Client: The target is a DUF3795 domain-containing protein from Desulfosporosinus: MEEIAFCGNNCTMCPRYTATVSGDILRLKAVAELWYRLGYRDTIVSTDKIMCYGCPSSSFCRYEIQQCASEKRVNNCGSCKEYPCYLMIKCFEQTQKYAESLKWKCTEKEYRCLEIAFFSKKENLDSANN

The starting binder is a nanobody: QVQLVESGGGLVQAGGSLRLSCAASGRTFSIYRMGWFRQAPGKEREIVGAINWIRGYTYYADSVRGRVTISRDYAQNTVYLQMNSLKPEDTAVYYCAASEGPLSDEGESGNFYDYWGQGTQVTVSS

The two are predicted to dock like this:
Amino acid sequence: MEEIAFCGNNCTMCPRYTATVSGDILRLKAVAELWYRLGYRDTIVSTDKIMCYGCPSSSFCRYEIQQCASEKRVNNCGSCKEYPCYLMIKCFEQTQKYAESLKWKCTEKEYRCLEIAFFSKKENLDSANN
Amino acid sequence: QVQLVESGGGLVQAGGSLRLSCAASGRTFSIYRMGWFRQAPGKEREIVGAINWIRGYTYYADSVRGRVTISRDYAQNTVYLQMNSLKPEDTAVYYCAASEGPLSDEGESGNFYDYWGQGTQVTVSS
């Protein structure tokens, strides 16, 4: 089942989410190493710091979208009356910067996973908005 | 086009308190988030905490949780880091940083901050 997160990410293709739900500690360690290599973290963090159970049950959201979406009771930002709001426009801008910068830091296979998981927010949300 | 200047560093005894300030100037209307980072000798830089400039939401690293508070004076374009119950391991150069956009959905690294201050030394003696 493909699930689009509040912000438009595809959690079913997210390395953190998929490693977490697999229960495989070695996959979680590999994600922690990848996140360090990509520059998402300044160190290789412990596996408990890389776990992610998805937006409804997740801890802190770096975009702060989880709080907003929960308050507005929308399935994702594409269903919000204010879409595309200022916050989502800024998220799309940051996503483009990361996508351009990360091509050099990962393999083509890794990049394709990231592209589906993180770099397709606008497309996913536009589809939801119809 | 944002300049950040830290102040308030110094020498303090273990158990003591210290308040750091970071004054922002320039195109401050573009700031989305402000962060405090630190780097101890021989260690990698690490986040201490951050504050959403507009909404005021705060984040604190586990190593300092319960001992620090980040606040802002929106009118003065200044962010503060109040540190209490200081320990020798808090000894580091402390940096203020600012980001014009929301961080990446995964970003906890300084790589996602656009502007940096020069740093201020905090030394905690035993």

How does it sit?

Consultant: All structures and binding effects here are model predictions, not experimental findings. Numbering is sequential, without an antibody scheme. CDR3 dominates: its Pro102 nestles against target Tyr63, Leu87 and Cys91, and its Phe112 against target Gly39, Tyr40 and Tyr98. Its acidic Asp105, Glu106 and Glu108 pair with basic target side chains, while CDR2 reaches target Glu64 and Gln67.

Client: What does the binder substitution F112I do?

Consultant: It ranks lower than the start. Phenylalanine lies against two target tyrosines, which smaller, branched isoleucine may cover less well, though the variant has no reliable pose to confirm this.

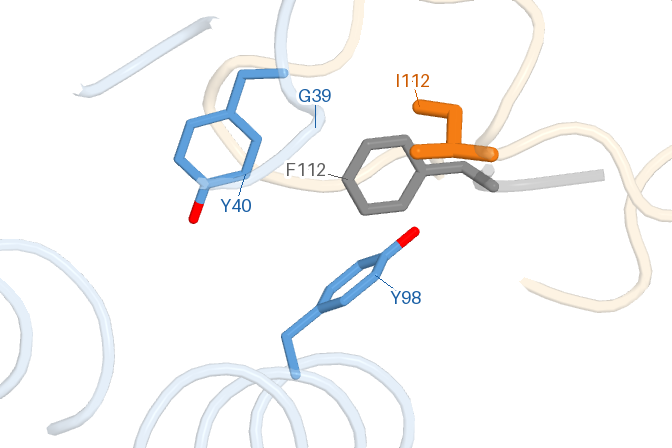
F112I beside target Gly39, Tyr40 and Tyr98, with the old side chain gray, the new orange and target residues blue. Dashes in these pictures mark polar contacts in a single prediction; the text goes by what most predictions agree on, which may be fewer bonds.

Client: And Y32Q, N52R and S109N, one in each CDR?

Consultant: The calculation disfavors them. Originally, binder Tyr32 grazes the surface, Asn52 hydrogen-bonds to target Glu64, and Ser109 to target Gly39 and Asp42. Those bonds may suffer, but the new placement is uncertain.

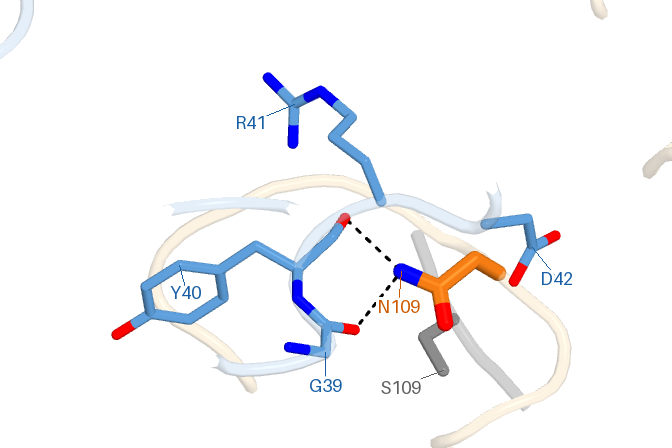
S109N beside target Gly39, Arg41 and Asp42.

Client: What about L103I, S109Y and G110H in CDR3?

Consultant: By the model, binding is less likely. Binder Leu103 has little contact, but Ser109 and the Gly110 backbone both bond to target Asp42. Two rings might crowd this stretch; no dependable structure settles it.

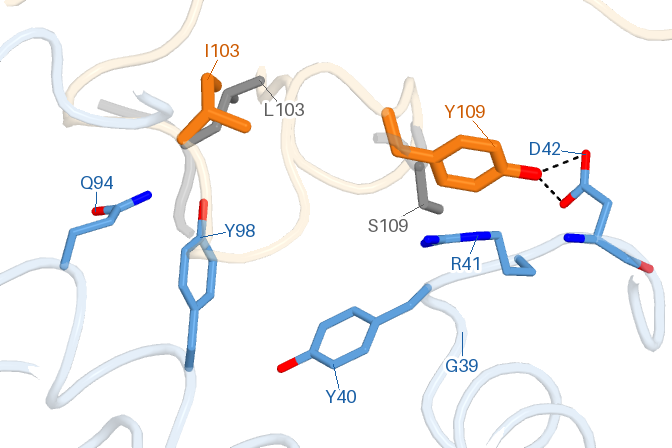
S109Y and L103I with target Arg41, Asp42 and Gln94.

Client: G101T, S109W and F112M?

Consultant: This round ranks lower. Binder Gly101 only skims target Gln94, while the other substitutions remove a bonding hydroxyl and a packed ring. Either loss could matter, though the new contacts are unresolved.

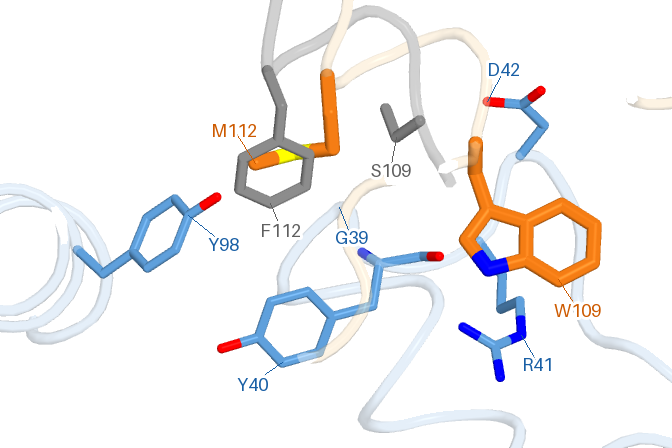
S109W and F112M with target Tyr40, Asp42 and Tyr98.

Client: How do E106Y, N111Q and F112I fare?

Consultant: About level with the start, which remains the running best. Binder Tyr106 trades salt bridges to target Arg16 and Arg41 for packing on Tyr40 and Tyr98. Binder Gln111 loses the bond to target Gly39, and Ile112 keeps only target Tyr98. Binder Asp105 picks up target Arg16 and Trp35, perhaps compensating.

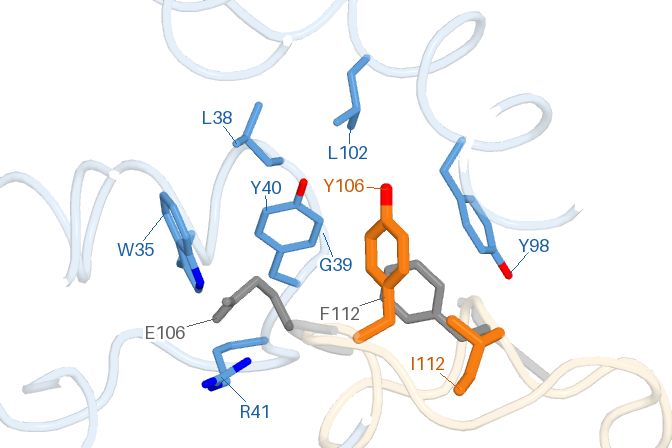
E106Y and F112I with target Trp35, Tyr40 and Tyr98.

Client: S104E alone?

Consultant: It is favored by the calculation and becomes the running best. Serine simply rests against target Tyr98. Glutamate keeps that contact and reaches further across the target, packing against Tyr40, hydrogen-bonding to Tyr63 and forming a salt bridge with Lys121. Length and negative charge probably both help.

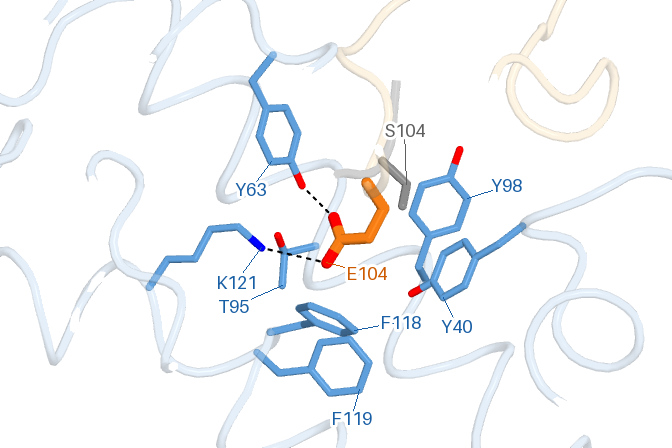
S104E among target Tyr40, Tyr63, Tyr98 and Lys121.

Client: What if D105Y is added?

Consultant: The design ranks lower. Aspartate's salt bridges to target Arg16 and Arg41 and its bond to Trp35 give way to ring packing on target Tyr63 and Phe118, apparently a poor exchange.

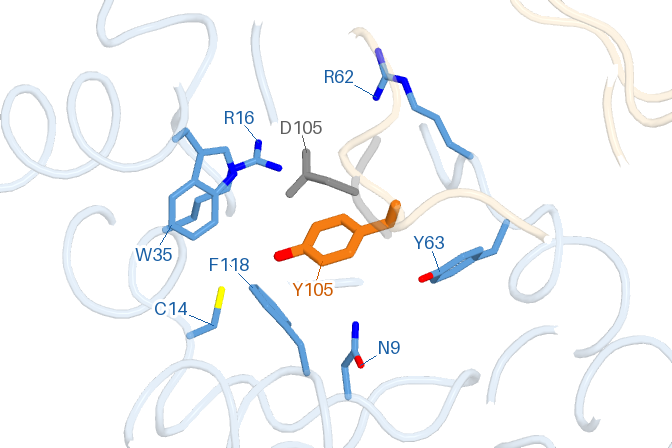
D105Y among target Arg16, Trp35, Tyr63 and Phe118.

Client: P102G, E106D and S109Q?

Consultant: Less likely to bind, by the model. Proline fits against target Tyr63, Lys90, Cys91 and Gln94, and glycine may loosen the loop. The shorter acid might miss target Arg16, and glutamine might disturb serine's bonds. Without a trustworthy pose, these remain guesses.

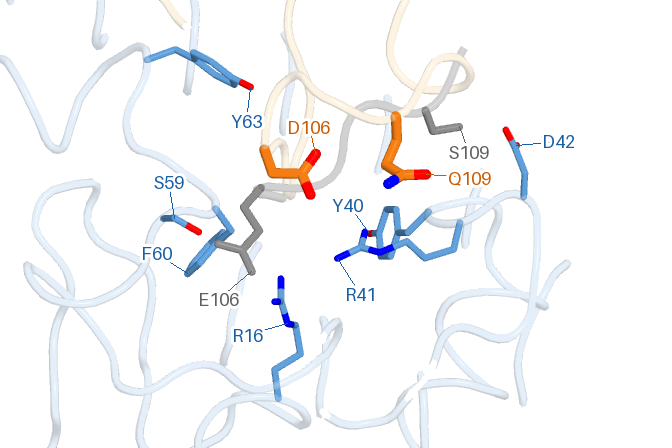
E106D and S109Q with target Arg16, Arg41 and Asp42.

Client: And P102V, E104Y and N111S?

Consultant: They are disfavored. Binder Val102 packs less widely than proline, Tyr104 loses the links to target Tyr63 and Lys121, and Ser111 no longer bonds to target Gly39. Extra packing by binder Tyr57 seems insufficient compensation.

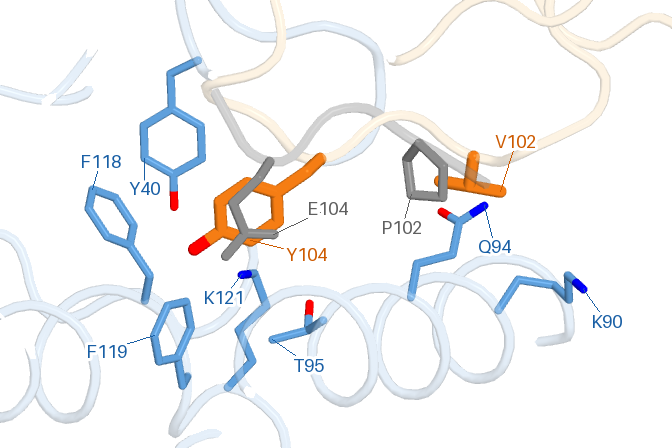
E104Y and P102V with target Tyr40, Lys90 and Lys121.

Client: What of Y57R, L103V and D105H?

Consultant: The ranking hardly moves, so they are not kept. Binder Arg57 loses tyrosine's bond to target Glu71, and Val103 eases off target Arg62. Binder His105 gives up salt bridges but lies against target Trp35, Tyr40 and Phe118, possibly balancing the losses.

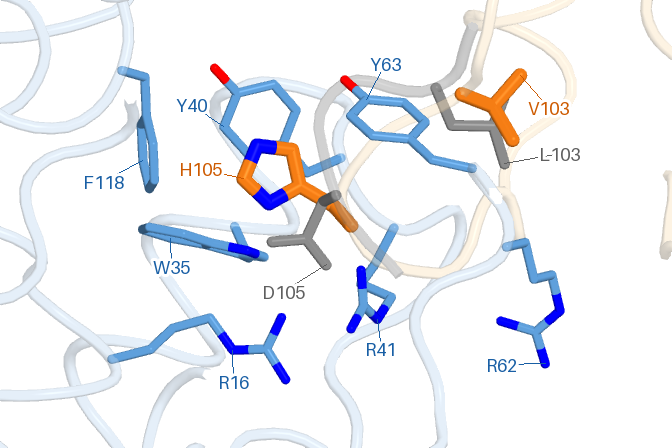
D105H and L103V with target Trp35, Arg62 and Phe118.

Client: E108M?

Consultant: It ranks about the same and is set aside. Neutral methionine loses the salt bridge to target Arg62. However, binder Arg33 now engages that residue and binder Arg55 pairs with target Glu71, which may offset it.

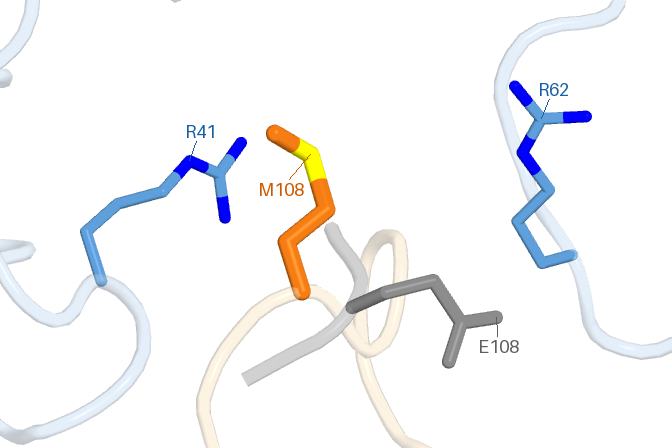
E108M beside target Arg41 and Arg62.

Client: How about P102R, L103F and E104K?

Consultant: The calculation strongly disfavors this round. Proline's fit and leucine's contact with target Arg62 are both at stake, and lysine replaces the acid paired with target Lys121. Charge repulsion and bulk are plausible causes, but the model cannot place the variant reliably.

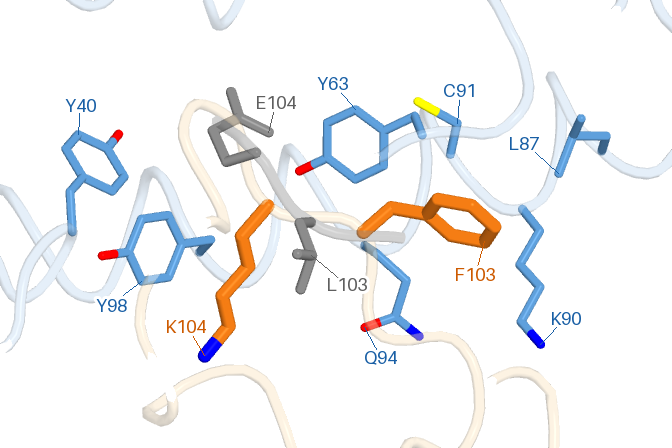
E104K and L103F with target Tyr40, Tyr63 and Tyr98.

Client: Y59F, in CDR2?

Consultant: Essentially a tie, so tyrosine stays. Removing the hydroxyl ends steady contact with target Arg62, suggesting that contact contributes little here.

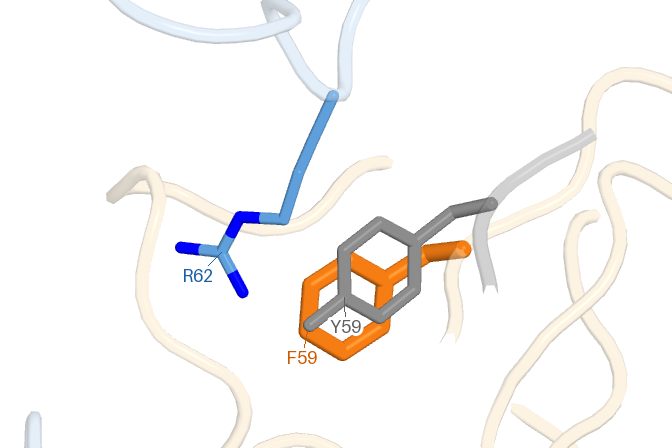
Y59F beside target Arg62.

Client: Y32L, N52V and E106G?

Consultant: This ranks far higher and becomes the running best. Binder Leu32 packs against target Lys90 and Val52 against target Glu64, both giving up hydrogen bonds, while Gly106 drops the bridge to target Arg16. Binder Arg33 and the Pro102 backbone gain bonds to target Gln94. Smaller side chains may let the loops settle better, but no substitution can be credited alone.

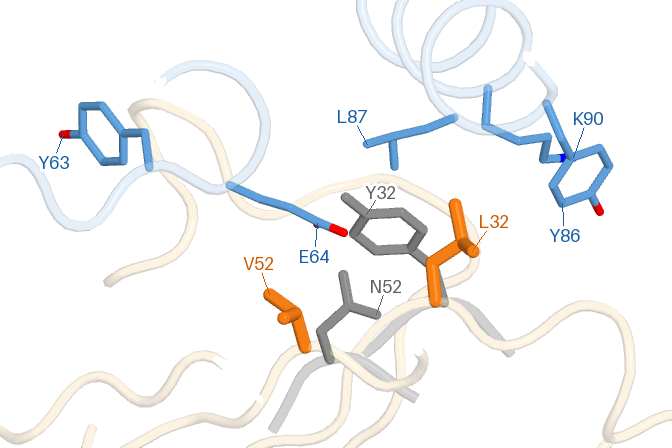
Y32L and N52V with target Glu64, Leu87 and Lys90.

Client: Then G107E?

Consultant: Binding becomes less likely, by the model. Glycine has no lasting contact, and glutamate merely brushes target Tyr63. The contacts don't explain this; perhaps the loop needs glycine's flexibility.

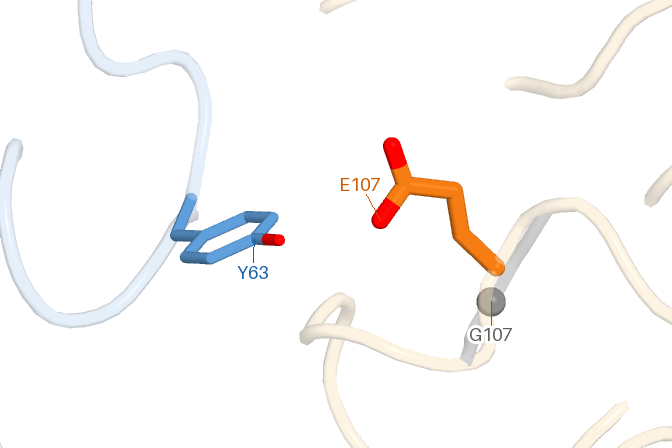
G107E beside target Tyr63.

Client: What happens with T58A, E104S and N111L?

Consultant: They are favored, and all three join the running best. By now binder Glu104 makes only glancing contacts, whereas serine bonds to target Gln94, so this position's preference seems to depend on its surroundings. Binder Leu111 packs against target Gly39 instead of bonding, and position 58 has no steady contact either way. Elsewhere, binder Ile47 and Arg55 gain bonds to target Asp42 and Gln67, while binder Asp105 loses its arginine partners. The individual effects cannot be separated.

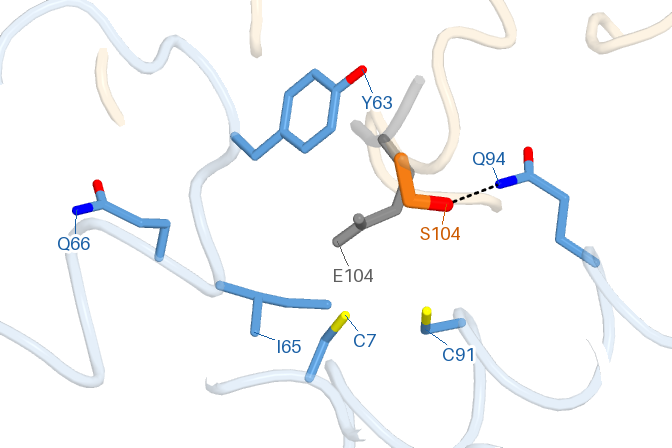
E104S with target Tyr63, Cys91 and Gln94.

Client: Y59E, G101N and L103P?

Consultant: They rank far lower. Binder Tyr59 and Leu103 lean on target Arg62, Gly101 skims target Gln94, and the Leu103 backbone bonds to target Glu64. Proline restricts the backbone and lacks an amide hydrogen, so it could disrupt this arrangement, although no credible pose emerges.

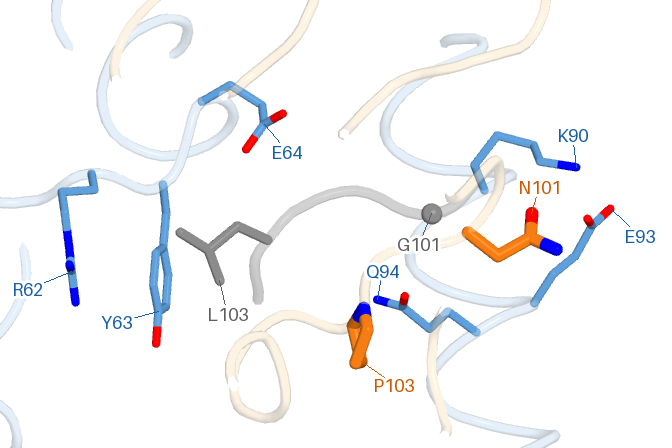
L103P and G101N laid onto the earlier design's pose, with target Arg62, Glu64 and Gln94.

Client: And V52Y, P102H and G106E?

Consultant: Much less likely to bind, by the model. Binder Glu106 regains bridges to target Arg16 and Arg41, and Tyr52 spreads onto target Phe60 and Arg62. But binder His102 loses proline's packing, the pose shifts, and bonds to target Gln94, Asp42 and Gln67 disappear. Local gains apparently cannot repay the disturbed fit.

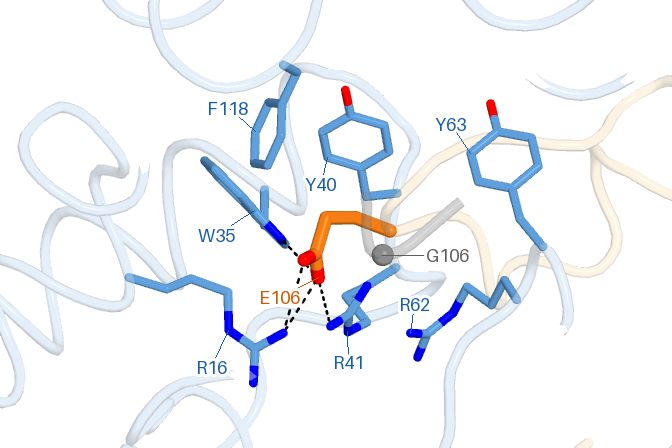
G106E among target Arg16, Trp35 and Arg41.

Client: Which design is best overall?

Consultant: The one carrying Y32L, N52V, T58A, E106G and N111L, with serine restored at 104: QVQLVESGGGLVQAGGSLRLSCAASGRTFSILRMGWFRQAPGKEREIVGAIVWIRGYAYYADSVRGRVTISRDYAQNTVYLQMNSLKPEDTAVYYCAASEGPLSDGGESGLFYDYWGQGTQVTVSS

It ranks far higher than the start, and its predicted interface is confident.

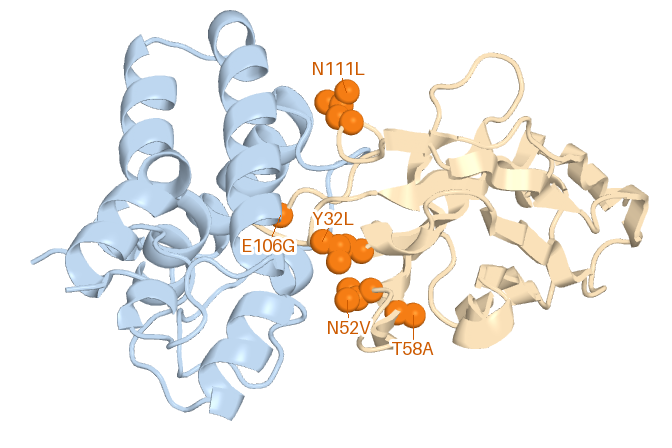
The final complex, target pale blue and binder pale orange, with side chains that differ from the start as orange spheres.

Client: So what does this target want?

Consultant: The predictions favor a CDR3 combining close packing with well-placed acids. Binder Pro102 fits target Leu87, Lys90 and Cys91; Leu103 covers target Arg62 and Tyr63; and aromatic Phe112 meets target Tyr40 and Tyr98. Binder Asp105 pairs with target Lys121, Glu100 with target Lys90, and the apparently more replaceable Glu108 with target Arg41 and Arg62.

They also favor small binder residues between these: Ser104 bonding to target Gln94, Ser109 to the target backbone at Gly39 and Tyr40, and glycines at 106 and 107. Aliphatic side chains suit binder positions 32, 52 and 111, though that evidence comes from combinations.

They disfavor F112I, D105Y and G107E as single substitutions, and every combination that replaces binder Pro102 or enlarges Ser109. Extra salt bridges appear not to be worth disturbing how the loops sit.